# Editing a minibinder for an immunity protein

The target is an Immunity protein 30 domain-containing protein from Lachnospiraceae, possibly just one domain of it. The binding site spans several helices and nearby loops, with a mix of acidic, basic and aromatic side chains.

Target sequence: MNKKELINQLYNLRKLTNQAECEAFENKLSELSEEISIEDIGEVCKIFDDNTKDEEIMFGVIHMIEKLAGYDYLKCIVTHTPLMIEGKDWALTLNKRILNSKKYYPEYIEVIKSLNEKEKAQIIDLLIAVKNDNISRFGEKVDYLLQRC

Starting 72-residue binder: DERERALRRFAIIYYSRNAGPGDEPFTPQEFADAVVRVTDREGFQVERILAYRDRDRDFPPELLREVLAELQ

This is the structural model for those sequences.
Amino acid sequence: MNKKELINQLYNLRKLTNQAECEAFENKLSELSEEISIEDIGEVCKIFDDNTKDEEIMFGVIHMIEKLAGYDYLKCIVTHTPLMIEGKDWALTLNKRILNSKKYYPEYIEVIKSLNEKEKAQIIDLLIAVKNDNISRFGEKVDYLLQRC
Amino acid sequence: DERERALRRFAIIYYSRNAGPGDEPFTPQEFADAVVRVTDREGFQVERILAYRDRDRDFPPELLREVLAELQ
């Protein structure tokens, strides 16, 4: 089964409302993880859904794509996550995890600085939402980043 | 026991939302195990931890500090 079909099937299962859906999702996620690459991240972002019944299984999607961490991964995250509609909380989570990464936080700033004005405005709006979600944990990191952009 | 399972699930989800790539020195399970151990040893009440989660959507700061200190 090709990657596009696997991603579509994961999308259809994303609510994770019963054991059969959870088992199917985990099996397909395992299969996709063997072939996932940078160009797939945008479509994978559509799988995230704030109304999923099983957040632990949904975190499996995050762990899969984070294996691709690096400059291109960060660029995919900052350009695609502001556009997520059904998974807005998951979009915040993906970026919070990068803000908490000593390894990738400096590169994340550089990626955002390199964006065009539209892309930059979109990720900045998301980061303001991250800050407002928990000022004590993220305020300083977001403010520092915004000052440099 | 159901309370311990609820505490472990919360701990796993919390760590997964707040850890990041390249800065995950322990697994979600290791974090959850430490949460259970510290909760028992220091006398934190599971019901109050879960009430804090429901009210503030966060992990209690004093418990988090103790857990991270143990994992160091």
């Amino acid at each position: 089964m090709n990657k596009k079909e696997l991603i579509n099937q994961l999308y259809n299962l994303r609510k994770l409302t019963n054991q059969a859906e959870c088992e199917a999702f985990e099996n397909k996620l395992s299969e996709l993880s063997e072939e996932i690459s940078i160009e797939d991240i945008g479509e994978v972002c559509k799988i995230f859904d704030d109304n999923t019944k099983d957040e632990e299984i949904m975190f499996g999607v995050i762990h899969m794509i984070e294996k691709l961490a690096g400059y291109d991964y960060l660029k995919c995250i900052v350009t695609h996550t502001p556009l997520m509609i059904e998974g807005k909380d998951w979009a915040l989570t993906l970026n919070k995890r990068i803000l908490n990464s000593k390894k990738y936080y400096p590169e994340y700033i550089e990626v955002i600085k390199s964006l065009n004005e539209k892309e930059k405005a979109q990720i900045i709006d998301l980061l303001i939402a991250v800050k407002n979600d928990n000022i004590s944990r993220f305020g300083e990191k977001v403010d520092y980043l915004l000052q440099r952009c | 026991d159901e309370r311990e399972r609820a505490l472990r699930r919360f701990a796993i989800i919390y760590y997964s939302r707040n850890a990041g790539p390249g800065d995950e020195p322990f697994t979600p399970q290791e974090f959850a195990d430490a949460v259970v151990r510290v909760t028992d040893r220091e006398g934190f009440q599971v019901e109050r931890i879960l009430a804090y989660r429901d009210r503030d959507r966060d992990f209690p700061p004093e418990l988090l500090r103790e857990v991270l200190a143990e994992l160091q």

All structures and effects on binding here are a prediction model's educated guesses, not measurements. Each design edits the running best, initially the starting binder, and is compared with it.

## 1. What does E24Y do?

The binder's loop residue Glu24 forms a salt bridge with target Arg97, while sitting near the like-charged target Glu66. Tyrosine here underperforms in silico, with no reliable pose. Losing the bridge probably outweighs any relief from repulsion.

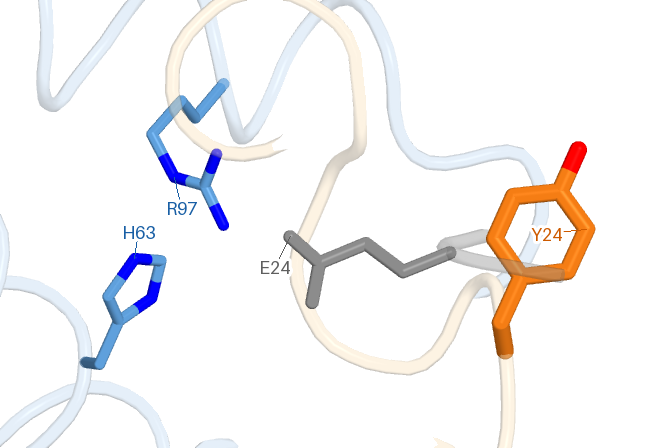
E24Y beside target His63 and Arg97, with the old side chain gray, the new one orange and target residues blue. The close-ups each come from a single predicted structure, whose polar contacts are dashed; the text goes by what most predictions agree on, which may be fewer bonds.

## 2. How do R17M and G20E fare?

In the binder's first helix, Arg17 pairs with target Glu55, rests against target Phe59 and hydrogen-bonds to target Thr93. The binder's loop residue Gly20 grazes target Arg97. The design underperforms badly in silico, and its placement is uncertain. Methionine cannot form a salt bridge, though replacing the flexible glycine may also matter.

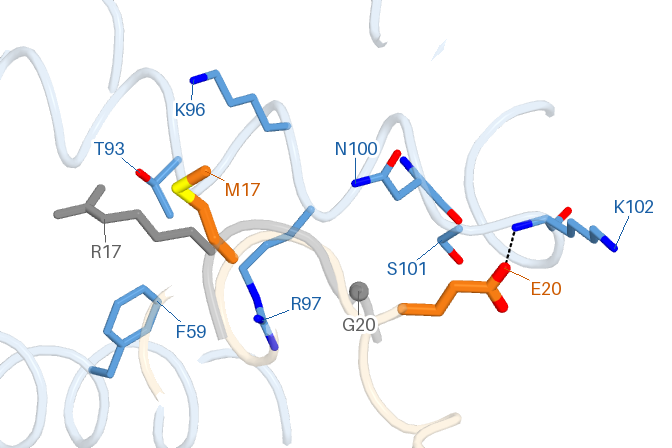
R17M and G20E with target Phe59, Thr93, Arg97 and Asn100.

## 3. What about A19W with D23H?

In the binder's loop, Ala19 hydrogen-bonds through its backbone to target Arg97, while Asp23 bonds to target Ser101 and the backbone of target Lys102 and Lys103. In silico, the pair underperforms. No trustworthy pose emerges; tryptophan's bulk or the lost carboxylate could be responsible.

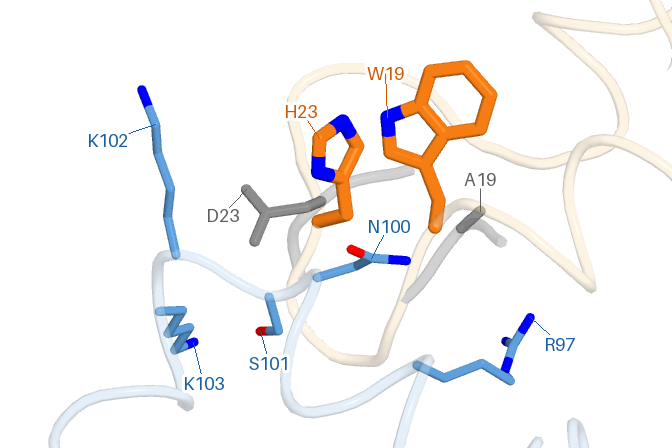
A19W and D23H near target Arg97, Ser101, Lys102 and Lys103.

## 4. What happens with I12R?

The binder's Ile12, in the first helix, lies against target Glu56. Arginine outperforms it in silico by a wide margin, and this design becomes the running best. Arg12 forms a salt bridge with that glutamate, and binder Arg17 gains contact with target Trp90. A positive partner likely suits this acidic spot better than a hydrocarbon.

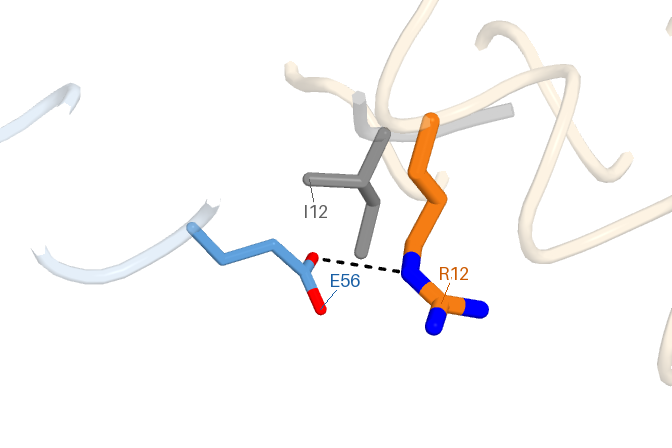
I12R next to target Glu56.

## 5. What comes of I13Y and R17K?

Binder Ile13 rests on target Glu55, which also pairs with binder Arg17. This design heavily underperforms the running best in silico, without a dependable pose. Lysine keeps the charge but lacks arginine's flat, hydrogen-bonding head, and tyrosine may crowd the site. Their effects cannot be separated.

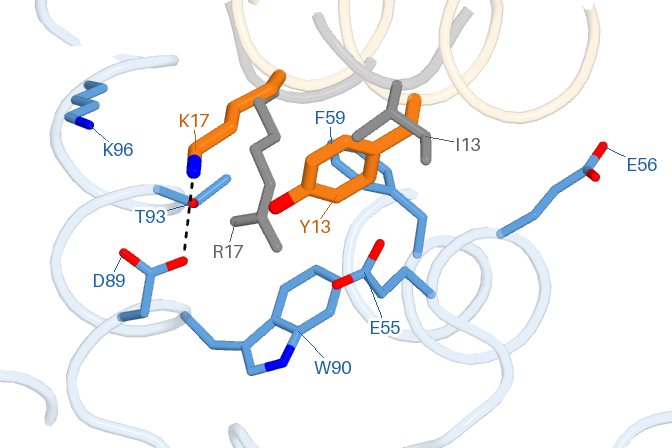
I13Y and R17K facing target Glu55, Phe59, Trp90 and Thr93.

## 6. How about I13H with D58W?

Binder Ile13 touches target Glu55, and Asp58, in another binder loop, hydrogen-bonds to target Asn134. The result underperforms sharply in silico. The model cannot place it reliably, so poor fit of either new ring is only a guess.

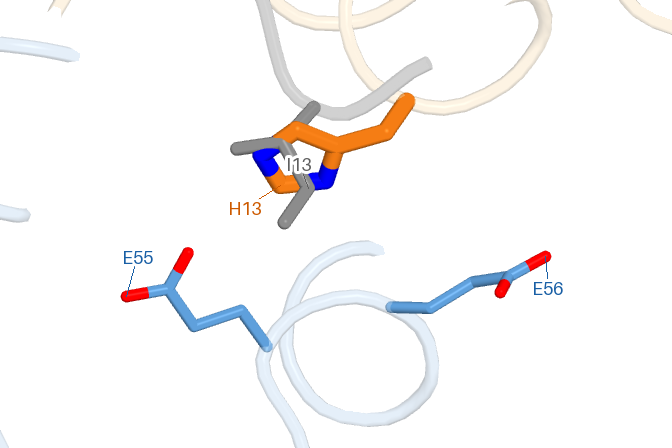
I13H beside target Glu55 and Glu56.

## 7. What does S16G change?

Ser16, in the binder's first helix, touches target Phe59 and makes a backbone hydrogen bond to target Arg97. Glycine underperforms in silico. The backbone bond survives, but the ring contact goes. That loss, or glycine's tendency to loosen helices, probably explains the result.

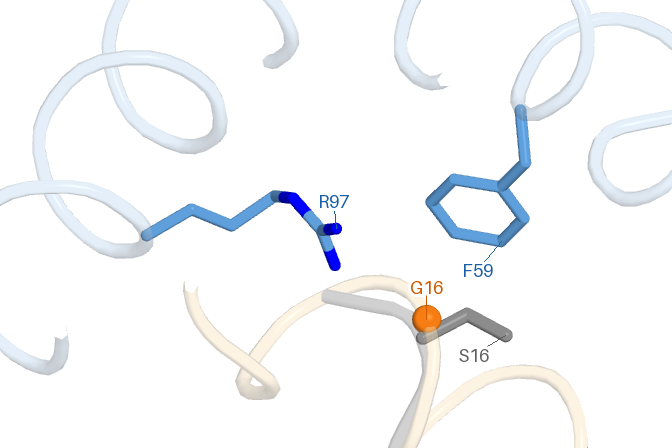
S16G with target Phe59 and Arg97.

## 8. How does E24D compare?

Binder Glu24 bridges to target Arg97, and aspartate is one carbon shorter. In silico, the edit underperforms by a long way. Asp24 makes no lasting target contact, and binder Asp23 loses its bond to target Ser101. Charge apparently needs enough reach.

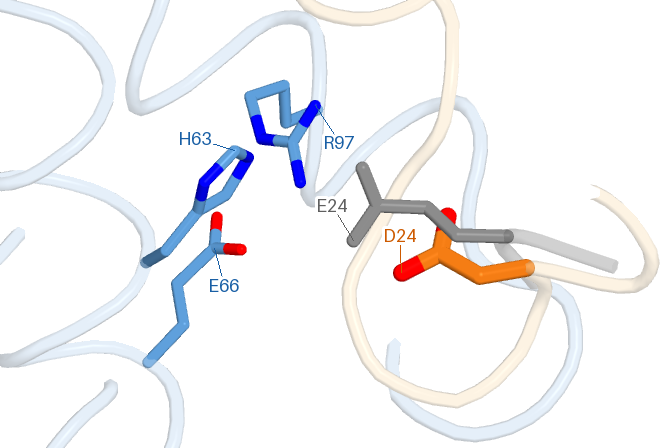
E24D among target His63, Glu66 and Arg97.

## 9. And E24L?

Leucine replaces the same binder glutamate, the partner of target Arg97. It greatly underperforms in silico, leaving the pose unsettled. A hydrophobic side chain seems ill-suited between target Arg97 and Glu66.

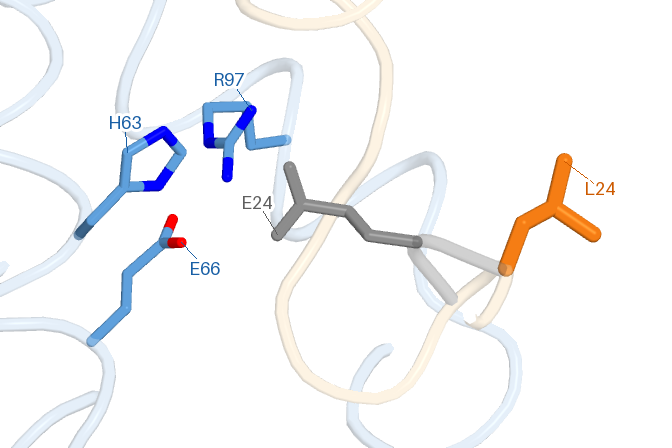
E24L near target His63, Glu66 and Arg97.

## 10. What do S16N and L64E do together?

Binder Ser16 contacts target Phe59 and Arg97, while Leu64, in the binder's fourth helix, only brushes target Arg137. The pair outperforms the running best in silico and is carried forward. Asn16 keeps serine's contacts and adds a hydrogen bond to target His63, and Glu64 forms a salt bridge with target Arg137. Either gain may offset binder Arg17 losing touch with target Trp90 and Thr93.

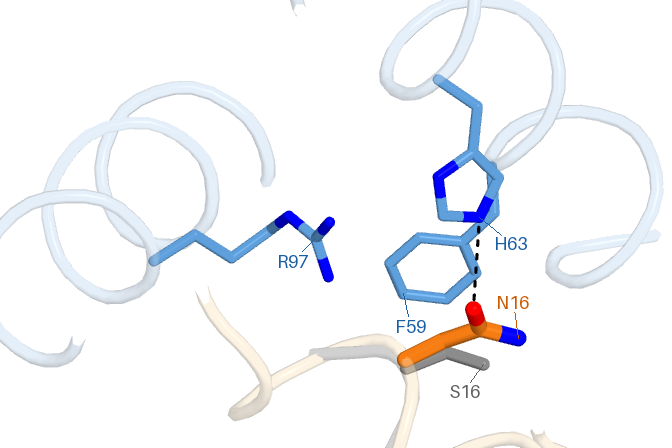
S16N with target Phe59, His63 and Arg97.

## 11. Where do N16L and D23E lead?

Binder Asn16 touches target Phe59, His63 and Arg97, and binder Asp23 holds the target's Ser101 to Lys103 loop. Outperforming in silico, this design becomes the running best. Leu16 gives up the histidine bond but stays on the phenylalanine, a natural hydrophobic partner. Glu23 keeps only target Ser101. Meanwhile, binder Glu24 bonds to target His63, and binder Pro21 trades target Ser101 for Ile98. Leucine's packing or the resettled loop could explain the gain.

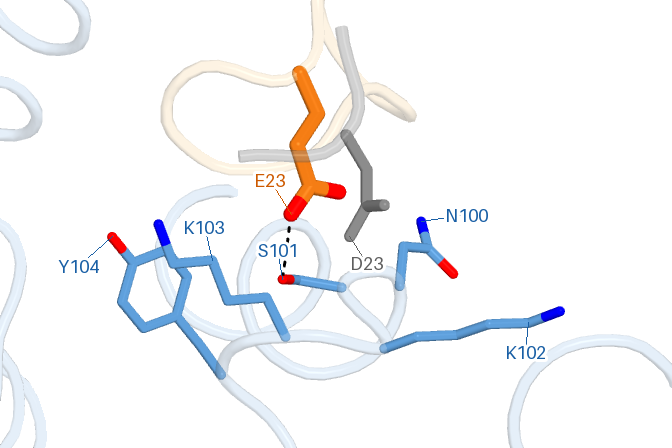
D23E beside the target stretch from Asn100 to Tyr104.

## 12. What follows from L16A and F59L?

Binder Leu16 lies on target Phe59. The binder's own Phe59, in a loop, makes a backbone hydrogen bond to target Arg137. Together, the edits underperform severely in silico. Ala16 still touches the ring, but binder Leu59 loses the backbone bond, and binder Glu23 releases target Ser101. Either smaller side chain may leave the interface less well supported.

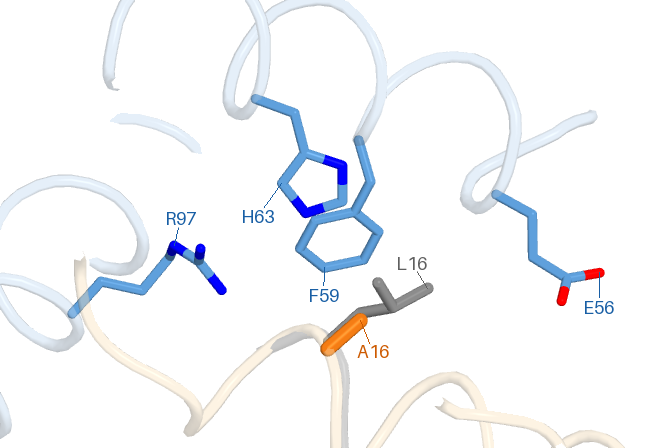
L16A with target Glu56, Phe59, His63 and Arg97.

## 13. How do A19R and P21R play out?

Binder Ala19 now only skims target Arg97, while binder Pro21 nestles against target Glu66, Arg97, Ile98 and Tyr104. The design underperforms in silico, and the pose shifts. Arg21 pairs with target Glu66 but leaves target Ile98 and Tyr104, and Arg19 sits against the like-charged target Arg137. Repulsion and lost packing plausibly outweigh the new salt bridge.

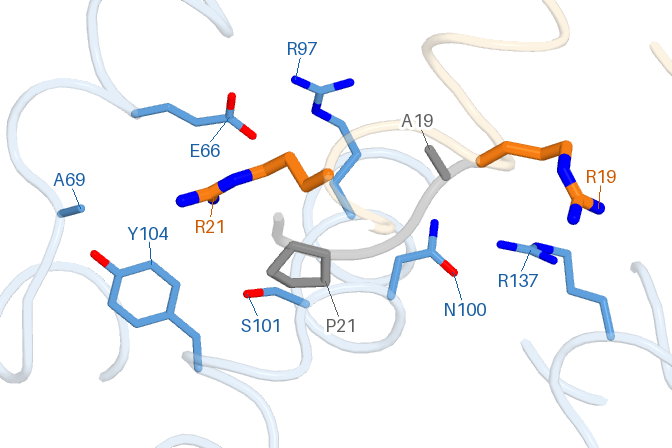
A19R and P21R near target Glu66, Arg97, Tyr104 and Arg137, with the old binder laid onto the new pose.

## 14. What is the effect of E24Q and P61W?

Binder Glu24 engages target His63 and Arg97, and Pro61, in the binder's fourth helix, has only a glancing contact with target Arg137. In silico, this combination underperforms dramatically. Trp61 settles against target Ser136 and Arg137, but Gln24 hardly engages anything. The missing charge fits the earlier results at position 24, although tryptophan may contribute.

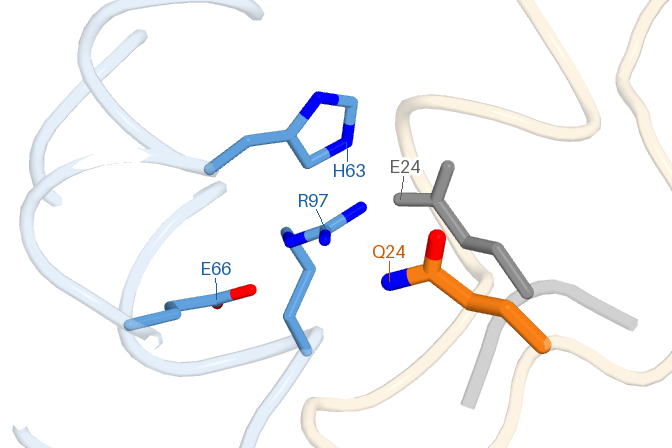
E24Q with target His63, Glu66 and Arg97.

## 15. What does D58G do?

Binder Asp58 hydrogen-bonds to target Asn134 and now also forms a salt bridge with target Arg137. With glycine, the design underperforms in silico. Both interactions vanish, as does binder Phe59's backbone bond to target Arg137. The aspartate probably helps anchor this loop.

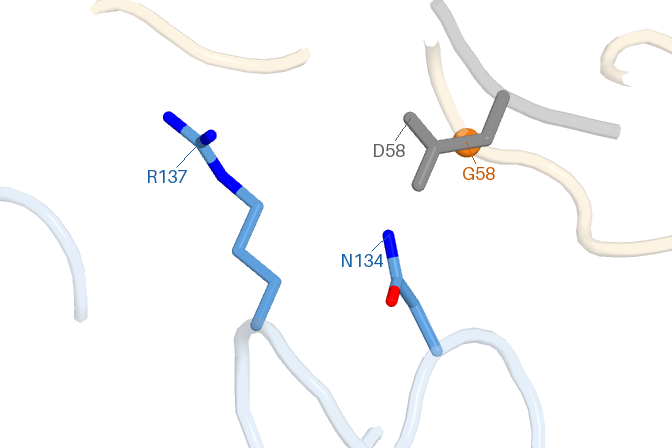
D58G beside target Asn134 and Arg137.

## 16. How do E23P and R57Q compare?

Binder Glu23 bonds to target Ser101, and the binder's loop residue Arg57 pairs with target Asp133. The edited design underperforms by a large margin in silico. Neither new residue keeps a stable contact, and binder Glu24 loses target His63. Proline may distort its loop, while glutamine lacks the charge for a salt bridge.

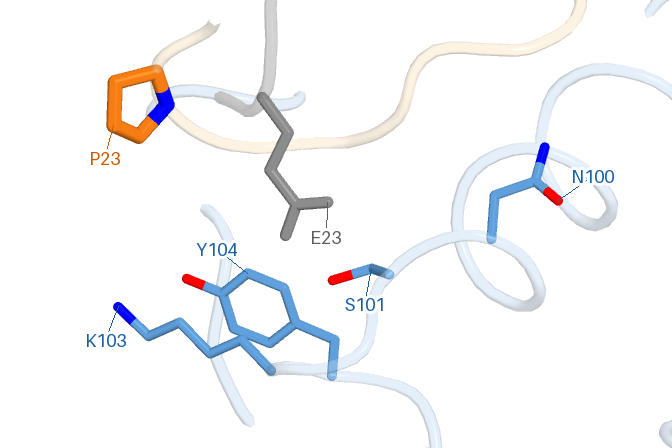
E23P near target Asn100, Ser101, Lys103 and Tyr104.

## 17. What happens with I13V and E64A?

Binder Ile13 rests on target Glu55 and Glu56, and binder Glu64 bridges to target Arg137. These edits underperform in silico. Val13 reaches only target Glu55, Ala64 has no persistent contact, and binder Phe59 loses its bond to target Arg137. Reduced packing or the lost bridge could account for it.

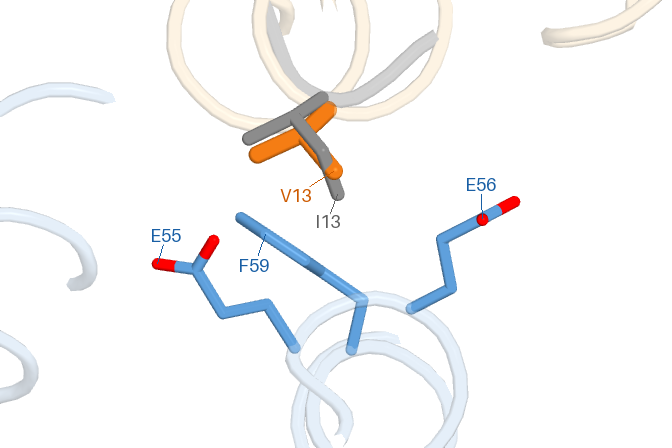
I13V with target Glu55, Glu56 and Phe59.

## What does this target want?

The overall best is design 11, carrying I12R, S16L, D23E and L64E relative to the start. It far outperforms the starting binder in silico, with a confidently predicted interface.

Final sequence: DERERALRRFARIYYLRNAGPGEEPFTPQEFADAVVRVTDREGFQVERILAYRDRDRDFPPELEREVLAELQ

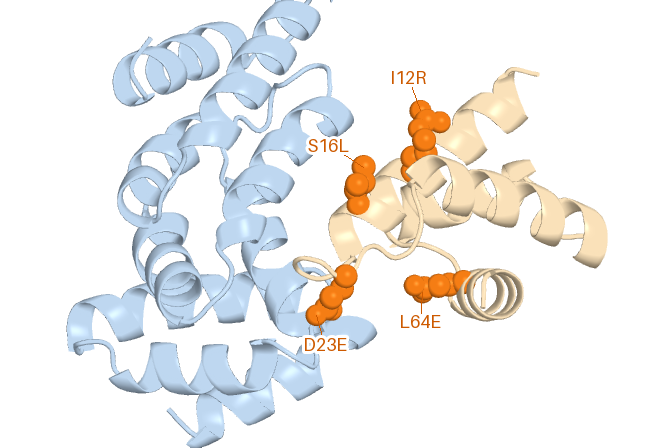
The final complex, with the target pale blue, the binder pale orange and side chains that differ from the start as orange spheres.

The predictions favor arginines facing the target's acidic patch: binder Arg12 for target Glu56, and binder Arg9 and Arg17 for target Glu55, with Arg17 also reaching target Asp89. They favor nonpolar packing alongside, with binder Ile13 on those glutamates, Leu16 on target Phe59, and Pro21 against target Ile98 and Tyr104.

The target's arginines call for acids in these models. Binder position 24 needs glutamate's charge and length to meet target Arg97 and His63, while binder Asp58 and Glu64 pair with target Arg137. Binder Glu23 holds target Ser101, and binder Arg57 meets target Asp133.

The predictions argue against shortening or neutralizing binder Glu24, or putting glycine at binder positions 16 or 58. Less certainly, since these edits come in pairs, they discourage replacing binder Arg17, placing rings at binder position 13, and adding positive charge beside target Arg137.